The target is the putative defense protein Hdd11-like from Samia ricini.

Target sequence: YPTGAPPSACFDMIPGHAADVQTVPAPYTITTAVSSVKAGHSIDVVISGKTPEDKMAGILLEARQGDKIVGTWTVSPDDTFSQPLNCGEPNNAVTHKMHAKELDRQTVSYPWTAPKDLEGDVVFKVTIVKSYAVFWVGIESAPVKVLSH

Starting binder: SERERFRRVLAELFEDAARHSPYPPEDVQEELDEILAVLDGKYAKDPEDARRILEDQKPYLAELFGVSEELFERVFRKYSRALGV

Co-folded model of the target and the binder:
Amino acid sequence: YPTGAPPSACFDMIPGHAADVQTVPAPYTITTAVSSVKAGHSIDVVISGKTPEDKMAGILLEARQGDKIVGTWTVSPDDTFSQPLNCGEPNNAVTHKMHAKELDRQTVSYPWTAPKDLEGDVVFKVTIVKSYAVFWVGIESAPVKVLSH
Amino acid sequence: SERERFRRVLAELFEDAARHSPYPPEDVQEELDEILAVLDGKYAKDPEDARRILEDQKPYLAELFGVSEELFERVFRKYSRALGV
Repeated sequence: YPTGAPPSACFDMIPGHAADVQTVPAPYTITTAVSSVKAGHSIDVVISGKTPEDKMAGILLEARQGDKIVGTWTVSPDDTFSQPLNCGEPNNAVTHKMHAKELDRQTVSYPWTAPKDLEGDVVFKVTIVKSYAVFWVGIESAPVKVLSH
Repeated sequence: SERERFRRVLAELFEDAARHSPYPPEDVQEELDEILAVLDGKYAKDPEDARRILEDQKPYLAELFGVSEELFERVFRKYSRALGV
């Protein structure tokens, strides 16, 4: 939706537009600076378009262990592009807000906090909407290992 | 042609709904043009599929215009017969 992803999109991450998902490689990356994080601690997750023309009009961002949506995201109340979304648990996803076209972002970054009792590999997944008819579903990061205390 | 009439009536629906929108027209017009083109292309292949997809997109369109689903439905019904929905 223009005002953010609906909760019904939490698990399939599909924006429900009347167009087919893009099958060419996405011009966006989702990365972290480190490959591990301690349970209960935070890392920054960066989503970036490859060129200045690769801006994002919409996003749905999640961290997953297998099929489970895990952890919590921090999004500033003053953020003009993004807001947290509750996909079954508080603040376990990030989505966009309604915004002017010139506020579409090439690069965004969000702190993710690993659950205190989680151990093992987590993959970050993002659906990115460039326009109504142009979107990519479930772009993945490299795994990040969550270390027990 | 029936396709040209479908596209024209759909554009009229969008213009009518836009009059109720709190959003600046320029903020939504590019997306509306894209939706119109998608539905026009679907109609060229299968008119019934295009109508079904249009029905499915009502909640999305209400959100895009920034209006309630009830208000959008009221506007939509003015064009239902011409659209075949």

All the structures and binding changes described here are computed predictions, not measurements.

In this model, Glu34Leu + Ile35Tyr + Val38Lys appears to leave the binder worse at binding the target. The swaps all lie in helix 2, but neither the starting design nor the mutant docks convincingly, so there are no contacts to reason from. The starting design remains the incumbent.

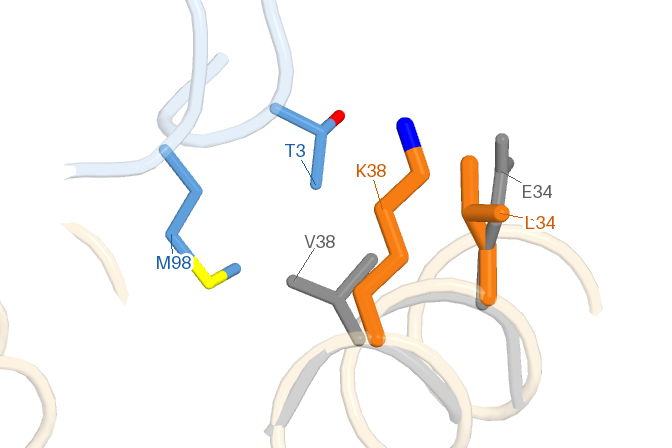
Glu34Leu and Val38Lys near target Thr3 and Met98, with the old binder overlaid on the new pose, old side chains in gray, new ones in orange and target residues in blue. The close-ups each come from a single predicted structure, whose polar contacts are dashed; a bond that most other predictions lack is treated as absent in the text.

For Tyr23Asp + Glu31Asp + Gln57Pro, predicted affinity is compromised. The swaps fall in a loop, helix 2 and helix 3, respectively. Proline could disturb its helix, but with the binding mode still unresolved, that is only a guess.

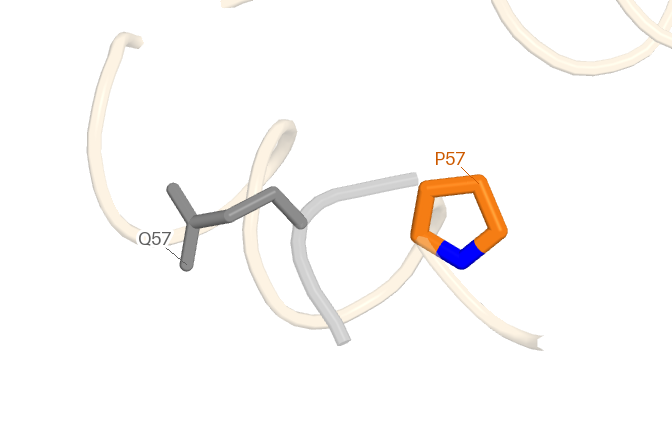
Gln57Pro, with the old binder overlaid on the new pose and no target residue near enough to draw.

The Gln57Pro + Tyr60Trp + Glu63Ser combination reduces predicted affinity for the target. All three swaps are in helix 3, and again the binder cannot be placed reliably. The proline is shared with the previous mutant, though neither tests it alone.

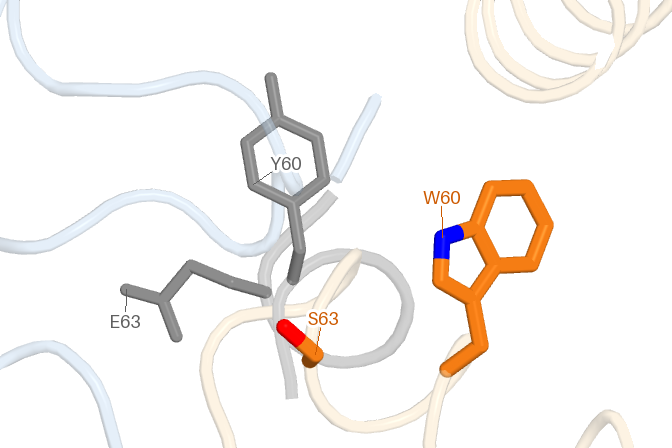
Tyr60Trp and Glu63Ser, with the old binder overlaid on the new pose and no target residue within drawing range.

With Tyr23Phe + Leu39Phe + Tyr60Val, the binder is predicted to bind more strongly than the incumbent, and we now have a pose worth reading. Phe23, in the loop, rests against target His99 and Ala100. Val60, in helix 3, sits against target His17 and Tyr132, while Phe39 in helix 2 only grazes target Ala18 and Tyr132.

Dropping the hydroxyl at 23 may suit a nonpolar contact, and a compact residue at 60 may let the helix approach the target's rings. We cannot apportion the credit, and all three swaps go forward.

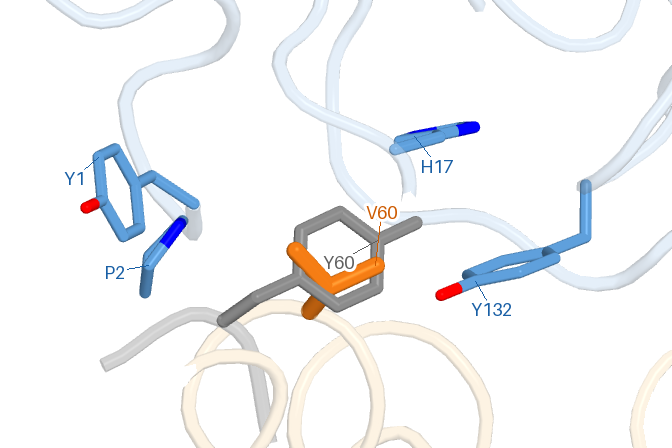
Tyr60Val with target Tyr1, Pro2, His17 and Tyr132.

Ile53Val + Asp56Ser + Lys78Arg appears, in the model, to leave binding no better or worse. In helix 3, Val53 settles against target Ala18, which the isoleucine only brushed. Position 56 in that helix and position 78 in helix 4 make no lasting contact. Binder Phe39 also closes on target Ala18, and binder Glu63 and Glu69 meet target Pro2, but the extra packing brings no evident benefit and the incumbent stays.

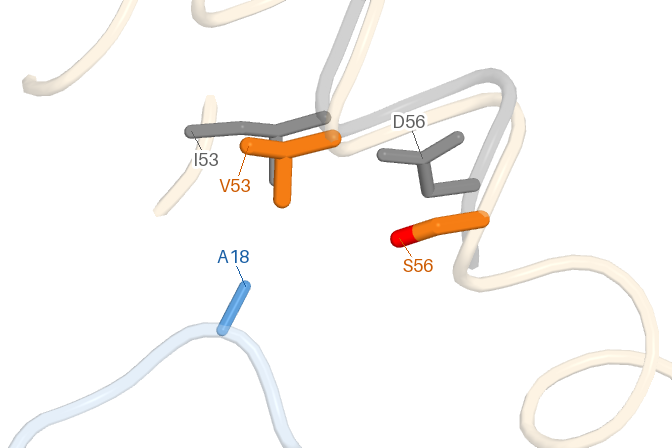
Ile53Val and Asp56Ser with target Ala18.

Predicted affinity for Asp49Glu + Glu55Arg + Asp56Ser is essentially unaltered. None of these helix 3 positions engages the target before or after, which fits the result. Binder Gln57, Val60 and Glu63 pick up packing against target Tyr132, Tyr1 and Pro2, respectively, to little effect. The swaps are not kept.

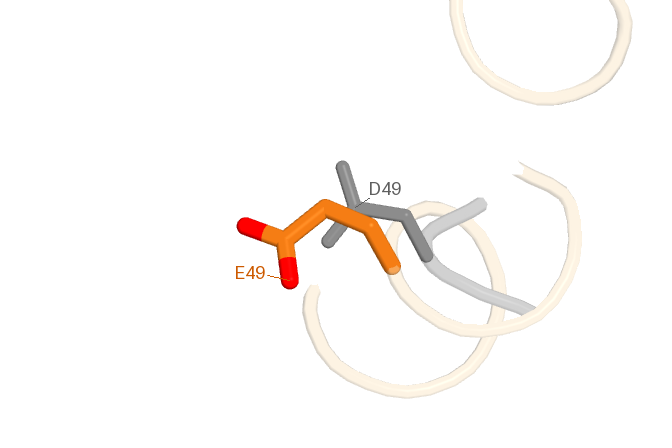
Asp49Glu, with no target residue close enough to show.

The Ser1Gly + Ile35Val + Asp56Ser combination enhances predicted affinity. Only position 35, in helix 2, touches the target, and valine lies against target Tyr132 as isoleucine did. Binder Val38 now joins it on that ring, so trimming a carbon may let the helix seat more closely. Asp56Ser has appeared in two neutral mutants, but neither it nor the N-terminal glycine can be ruled out as a contributor. This mutant becomes the incumbent.

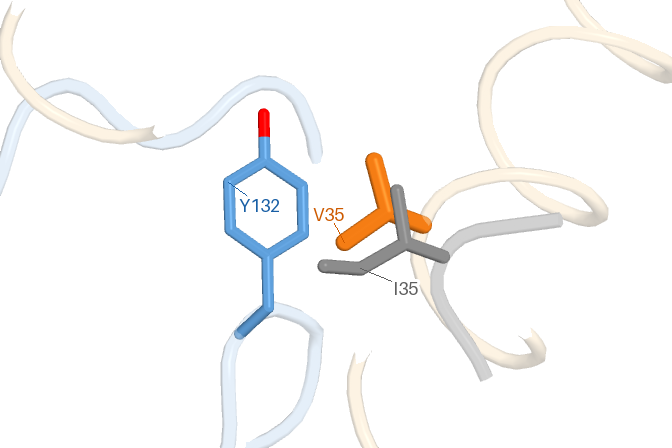
Ile35Val beside target Tyr132.

The Glu31Asp + Lys45Glu + Asp49Glu mutant is expected to bind about as strongly as the incumbent. In helix 2, Glu31 lay against target Ser131 and hydrogen-bonded to the backbone of target Tyr132; the shorter Asp31 instead forms a salt bridge with target Lys101. That may be a roughly even trade. Positions 45 and 49 stay off the interface. Binder Glu34 gains packing on target Tyr132, and binder Pro59 and Glu63 reach target Tyr1, but the incumbent stands.

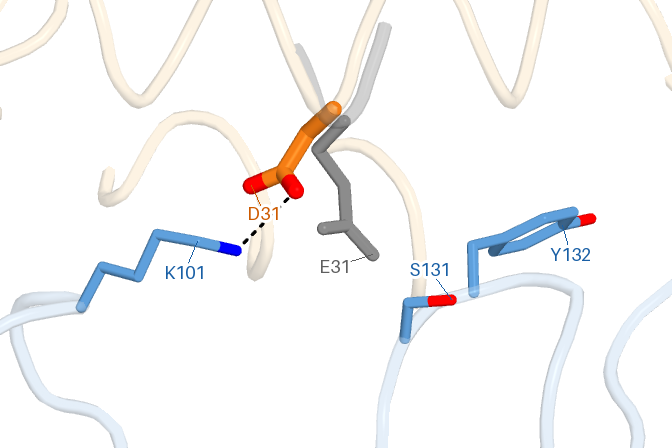
Glu31Asp with target Lys101, Ser131 and Tyr132.

As modelled, Glu31Gln + Glu63Thr + Val67Phe leaves the binder worse at binding the target. Gln31 gives up the contacts with target Ser131 and Tyr132 and only skims target Lys101, with no charge to offer it. Thr63 hydrogen-bonds to target Thr3 in place of target His96. In the loop, Phe67 makes no more of target Met98 than valine did. The loss of either carboxylate could explain the decline, and the swaps are dropped.

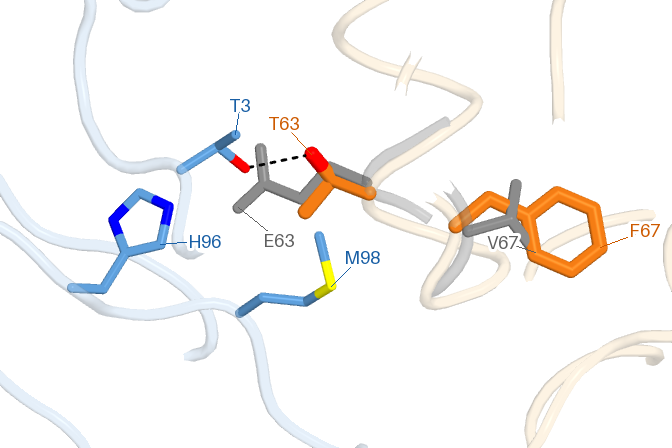
Glu63Thr and Val67Phe with target Thr3, His96 and Met98.

For Phe23Arg + Asp27Glu + Val35Ala, computed affinity is severely compromised. Arg23 abandons the packing on target His99 and Ala100 and brings a positive charge up against target Lys101. Glu27, in helix 2, behaves like the aspartate, touching target Lys101 while remaining near the negative target Glu102.

Ala35 still meets target Tyr132, though with less surface to offer, and binder Glu34 loses its hydrogen bond to that residue's backbone. New contacts from binder Val38, Phe39 and Gln57 evidently do not compensate. Positions 23 and 35 are both plausible culprits.

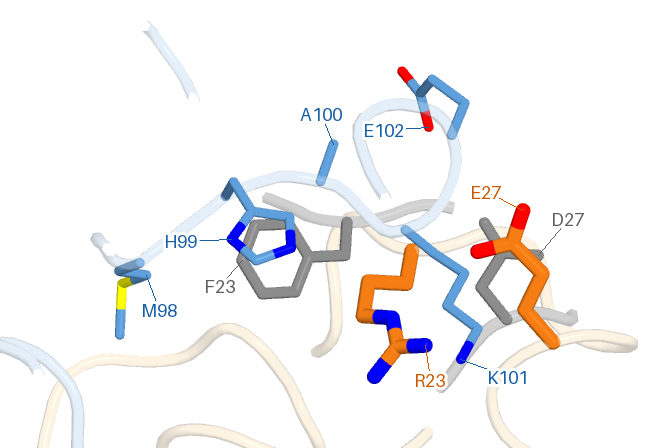
Phe23Arg and Asp27Glu with the target stretch from Met98 to Glu102.

The Phe23Leu + Gln57Glu + Glu69Leu combination sharply reduces predicted affinity. Leu23 keeps target Ala100 but loses target His99, suggesting that a flat ring offers something an aliphatic side chain does not. Gln57 donated a hydrogen bond to the backbone of target Gly16 and lay along target His17 and Ala18. A charged glutamate cannot donate, and Glu57 bonds to the Ala18 backbone instead, while still bonding to target Tyr132.

Binder Val60 and Glu63 also lose target His17 and His96, respectively, and take up contacts at the target's N-terminus. Position 69, in helix 4, has no stable contact either way, so I suspect the other two swaps.

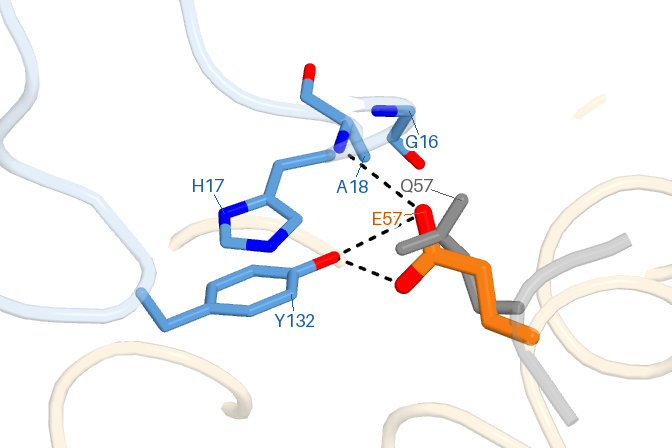
Gln57Glu with target Gly16, His17, Ala18 and Tyr132.

With Ala11Arg + Glu31Asp + Lys78Arg, the binder is predicted to bind more strongly than the incumbent. Asp31 again exchanges target Ser131 and Tyr132 for the salt bridge to target Lys101, and binder Glu34 again settles onto Tyr132. Yet the same rearrangement came with a neutral result earlier. The difference may lie in the accompanying swaps, although neither Arg11 in helix 1 nor Arg78 holds a target contact, so the interface does not explain it. All three are carried forward.

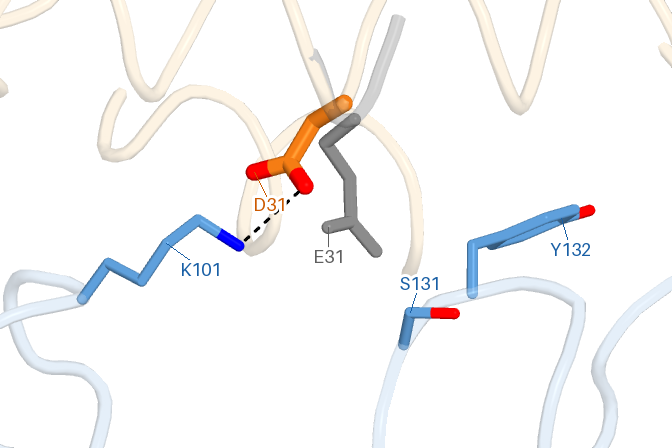
Glu31Asp alongside target Lys101, Ser131 and Tyr132.

In the model, Val35Ala + Lys58Arg + Glu63Asp appears to make binding much worse. Glu63 hydrogen-bonded to target His96 and lay against target Met98 and Tyr1; Asp63, a methylene shorter, touches only target Tyr1 and Pro2. Ala35 stays on target Tyr132, but binder Glu34 loses its packing there, so both Ala35 mutants loosen that neighbour's hold. Arg58, in helix 3, has no regular partner on the target. A new salt bridge from binder Glu30 to target Lys101 and closer packing by binder Phe39 do not rescue the mutant.

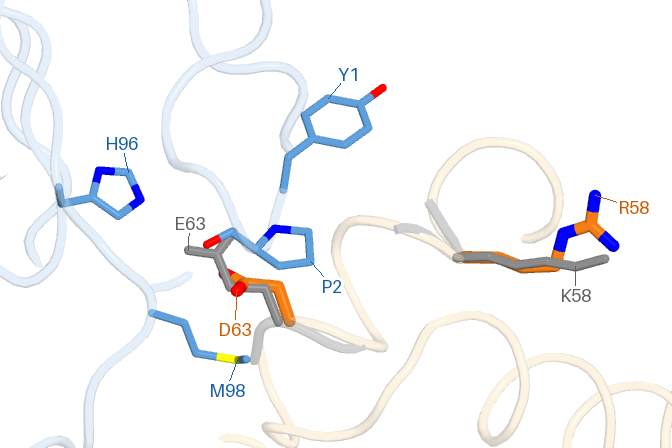
Glu63Asp and Lys58Arg with target Tyr1, Pro2, His96 and Met98.

Predicted affinity for Pro24Val + Glu34Ile + Glu63Leu is badly compromised, and the binder no longer has a dependable pose. In the incumbent, Glu34 hydrogen-bonds to target Ser131 and to the backbone of target Tyr132 and Ala133, while Glu63 bonds to target His96. Hydrocarbon side chains can do none of this, which is the likeliest explanation. Pro24 made only glancing contact with target Glu102, but it may also have stiffened the loop that presents Phe23.

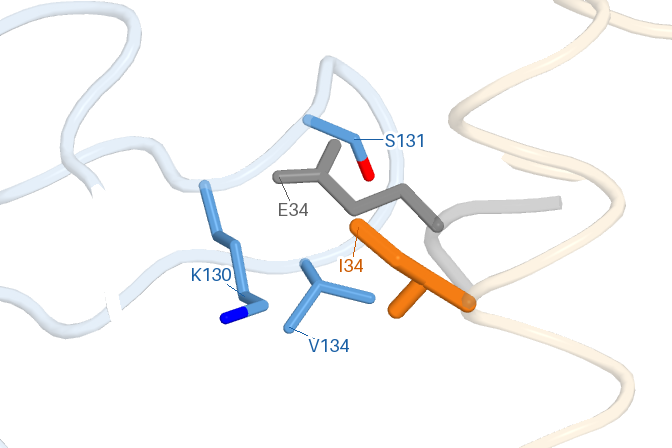
Glu34Ile with target Lys130, Ser131 and Val134, the old binder overlaid on the new pose.

The Ala17Val + Asp33Glu + Lys45Glu combination enhances modelled affinity. Binder position 17 in helix 1 and positions 33 and 45 in helix 2 make no persistent target contact, before or after. What is new is binder Leu64 leaning on target Tyr132. A small adjustment among the helices could account for that, but the contacts do not say which swap is responsible. This mutant takes over as the incumbent.

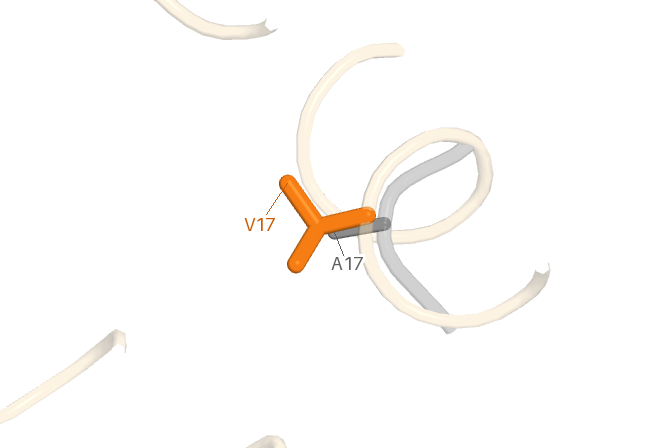
Ala17Val in the binder, with no target residue near enough to appear.

The Pro25Glu + Val60Tyr + Glu63Asp mutant is expected to bind more weakly than the incumbent. Tyr60 keeps target His17 and spreads over target Tyr1, Pro6 and Gly16, but it leaves target Tyr132, as does binder Leu64. Asp63 retains target Met98 while losing the packing on target Thr3 and the hydrogen bonds to target His96 and the Gly4 backbone. Position 25, at the start of helix 2, stays out of the interface. Too much bulk at 60 and too little reach at 63 would both fit the earlier mutants, and the swaps are discarded.

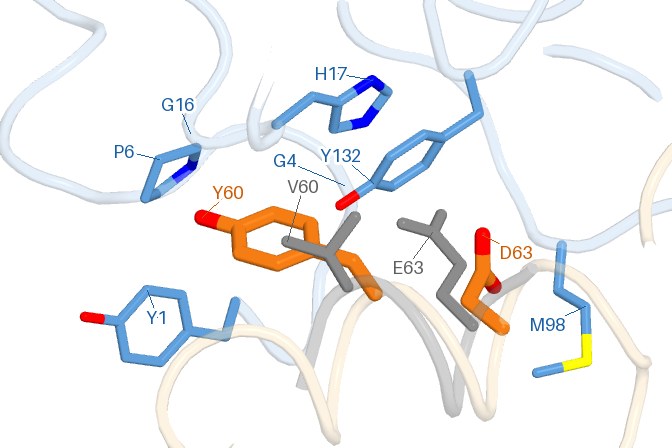
Val60Tyr and Glu63Asp with target Tyr1, Gly4, Pro6, Gly16, His17, Met98 and Tyr132.

The best design is therefore the incumbent carrying Ser1Gly + Ala11Arg + Ala17Val + Tyr23Phe + Glu31Asp + Asp33Glu + Ile35Val + Leu39Phe + Lys45Glu + Asp56Ser + Tyr60Val + Lys78Arg. It is predicted to bind far better than the starting design, through a confidently modelled interface.

Final binder: GERERFRRVLRELFEDVARHSPFPPEDVQEDLEEVLAVFDGKYAEDPEDARRILESQKPVLAELFGVSEELFERVFRRYSRALGV

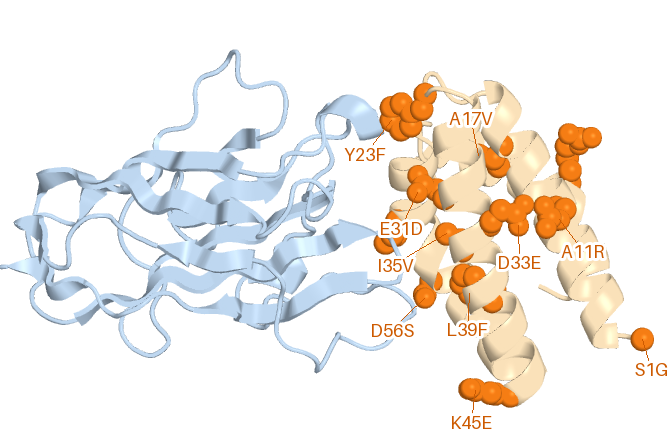
The whole final complex, with the target in pale blue, the binder in pale orange and the side chains that differ from the start as orange spheres.

What the predictions favor is a close-fitting nonpolar cradle for target Tyr132, built from binder Val35 and Val38 on helix 2 and Val60, Leu61 and Leu64 on helix 3. Valine looks a suitable size at both 35 and 60. In the loop, the favored residue at binder position 23 is phenylalanine, lying against target His99 and Ala100.

Around that packing, they favor polar side chains of particular length and chemistry. Binder Glu34 holds the target's Ser131 to Ala133 segment, Gln57 bridges the target's Gly16 backbone and Tyr132, and Glu63 reaches target His96 and the Gly4 backbone. Binder Asp31 pairs with target Lys101, though its advantage over glutamate is uncertain. Binder Asp27 also rests on that lysine, and Lys42, never varied, bonds to the backbone of target Ala18.

The predictions argue against hydrophobic replacements for Glu34, shorter or nonpolar residues at 63, proline or glutamate at 57, alanine at 35, large aromatics at 60, and charged or aliphatic residues at 23. Because the swaps always came in groups, each of these preferences is an inference, best supported at positions such as 63, where every mutant that replaced the glutamate is predicted to bind less well.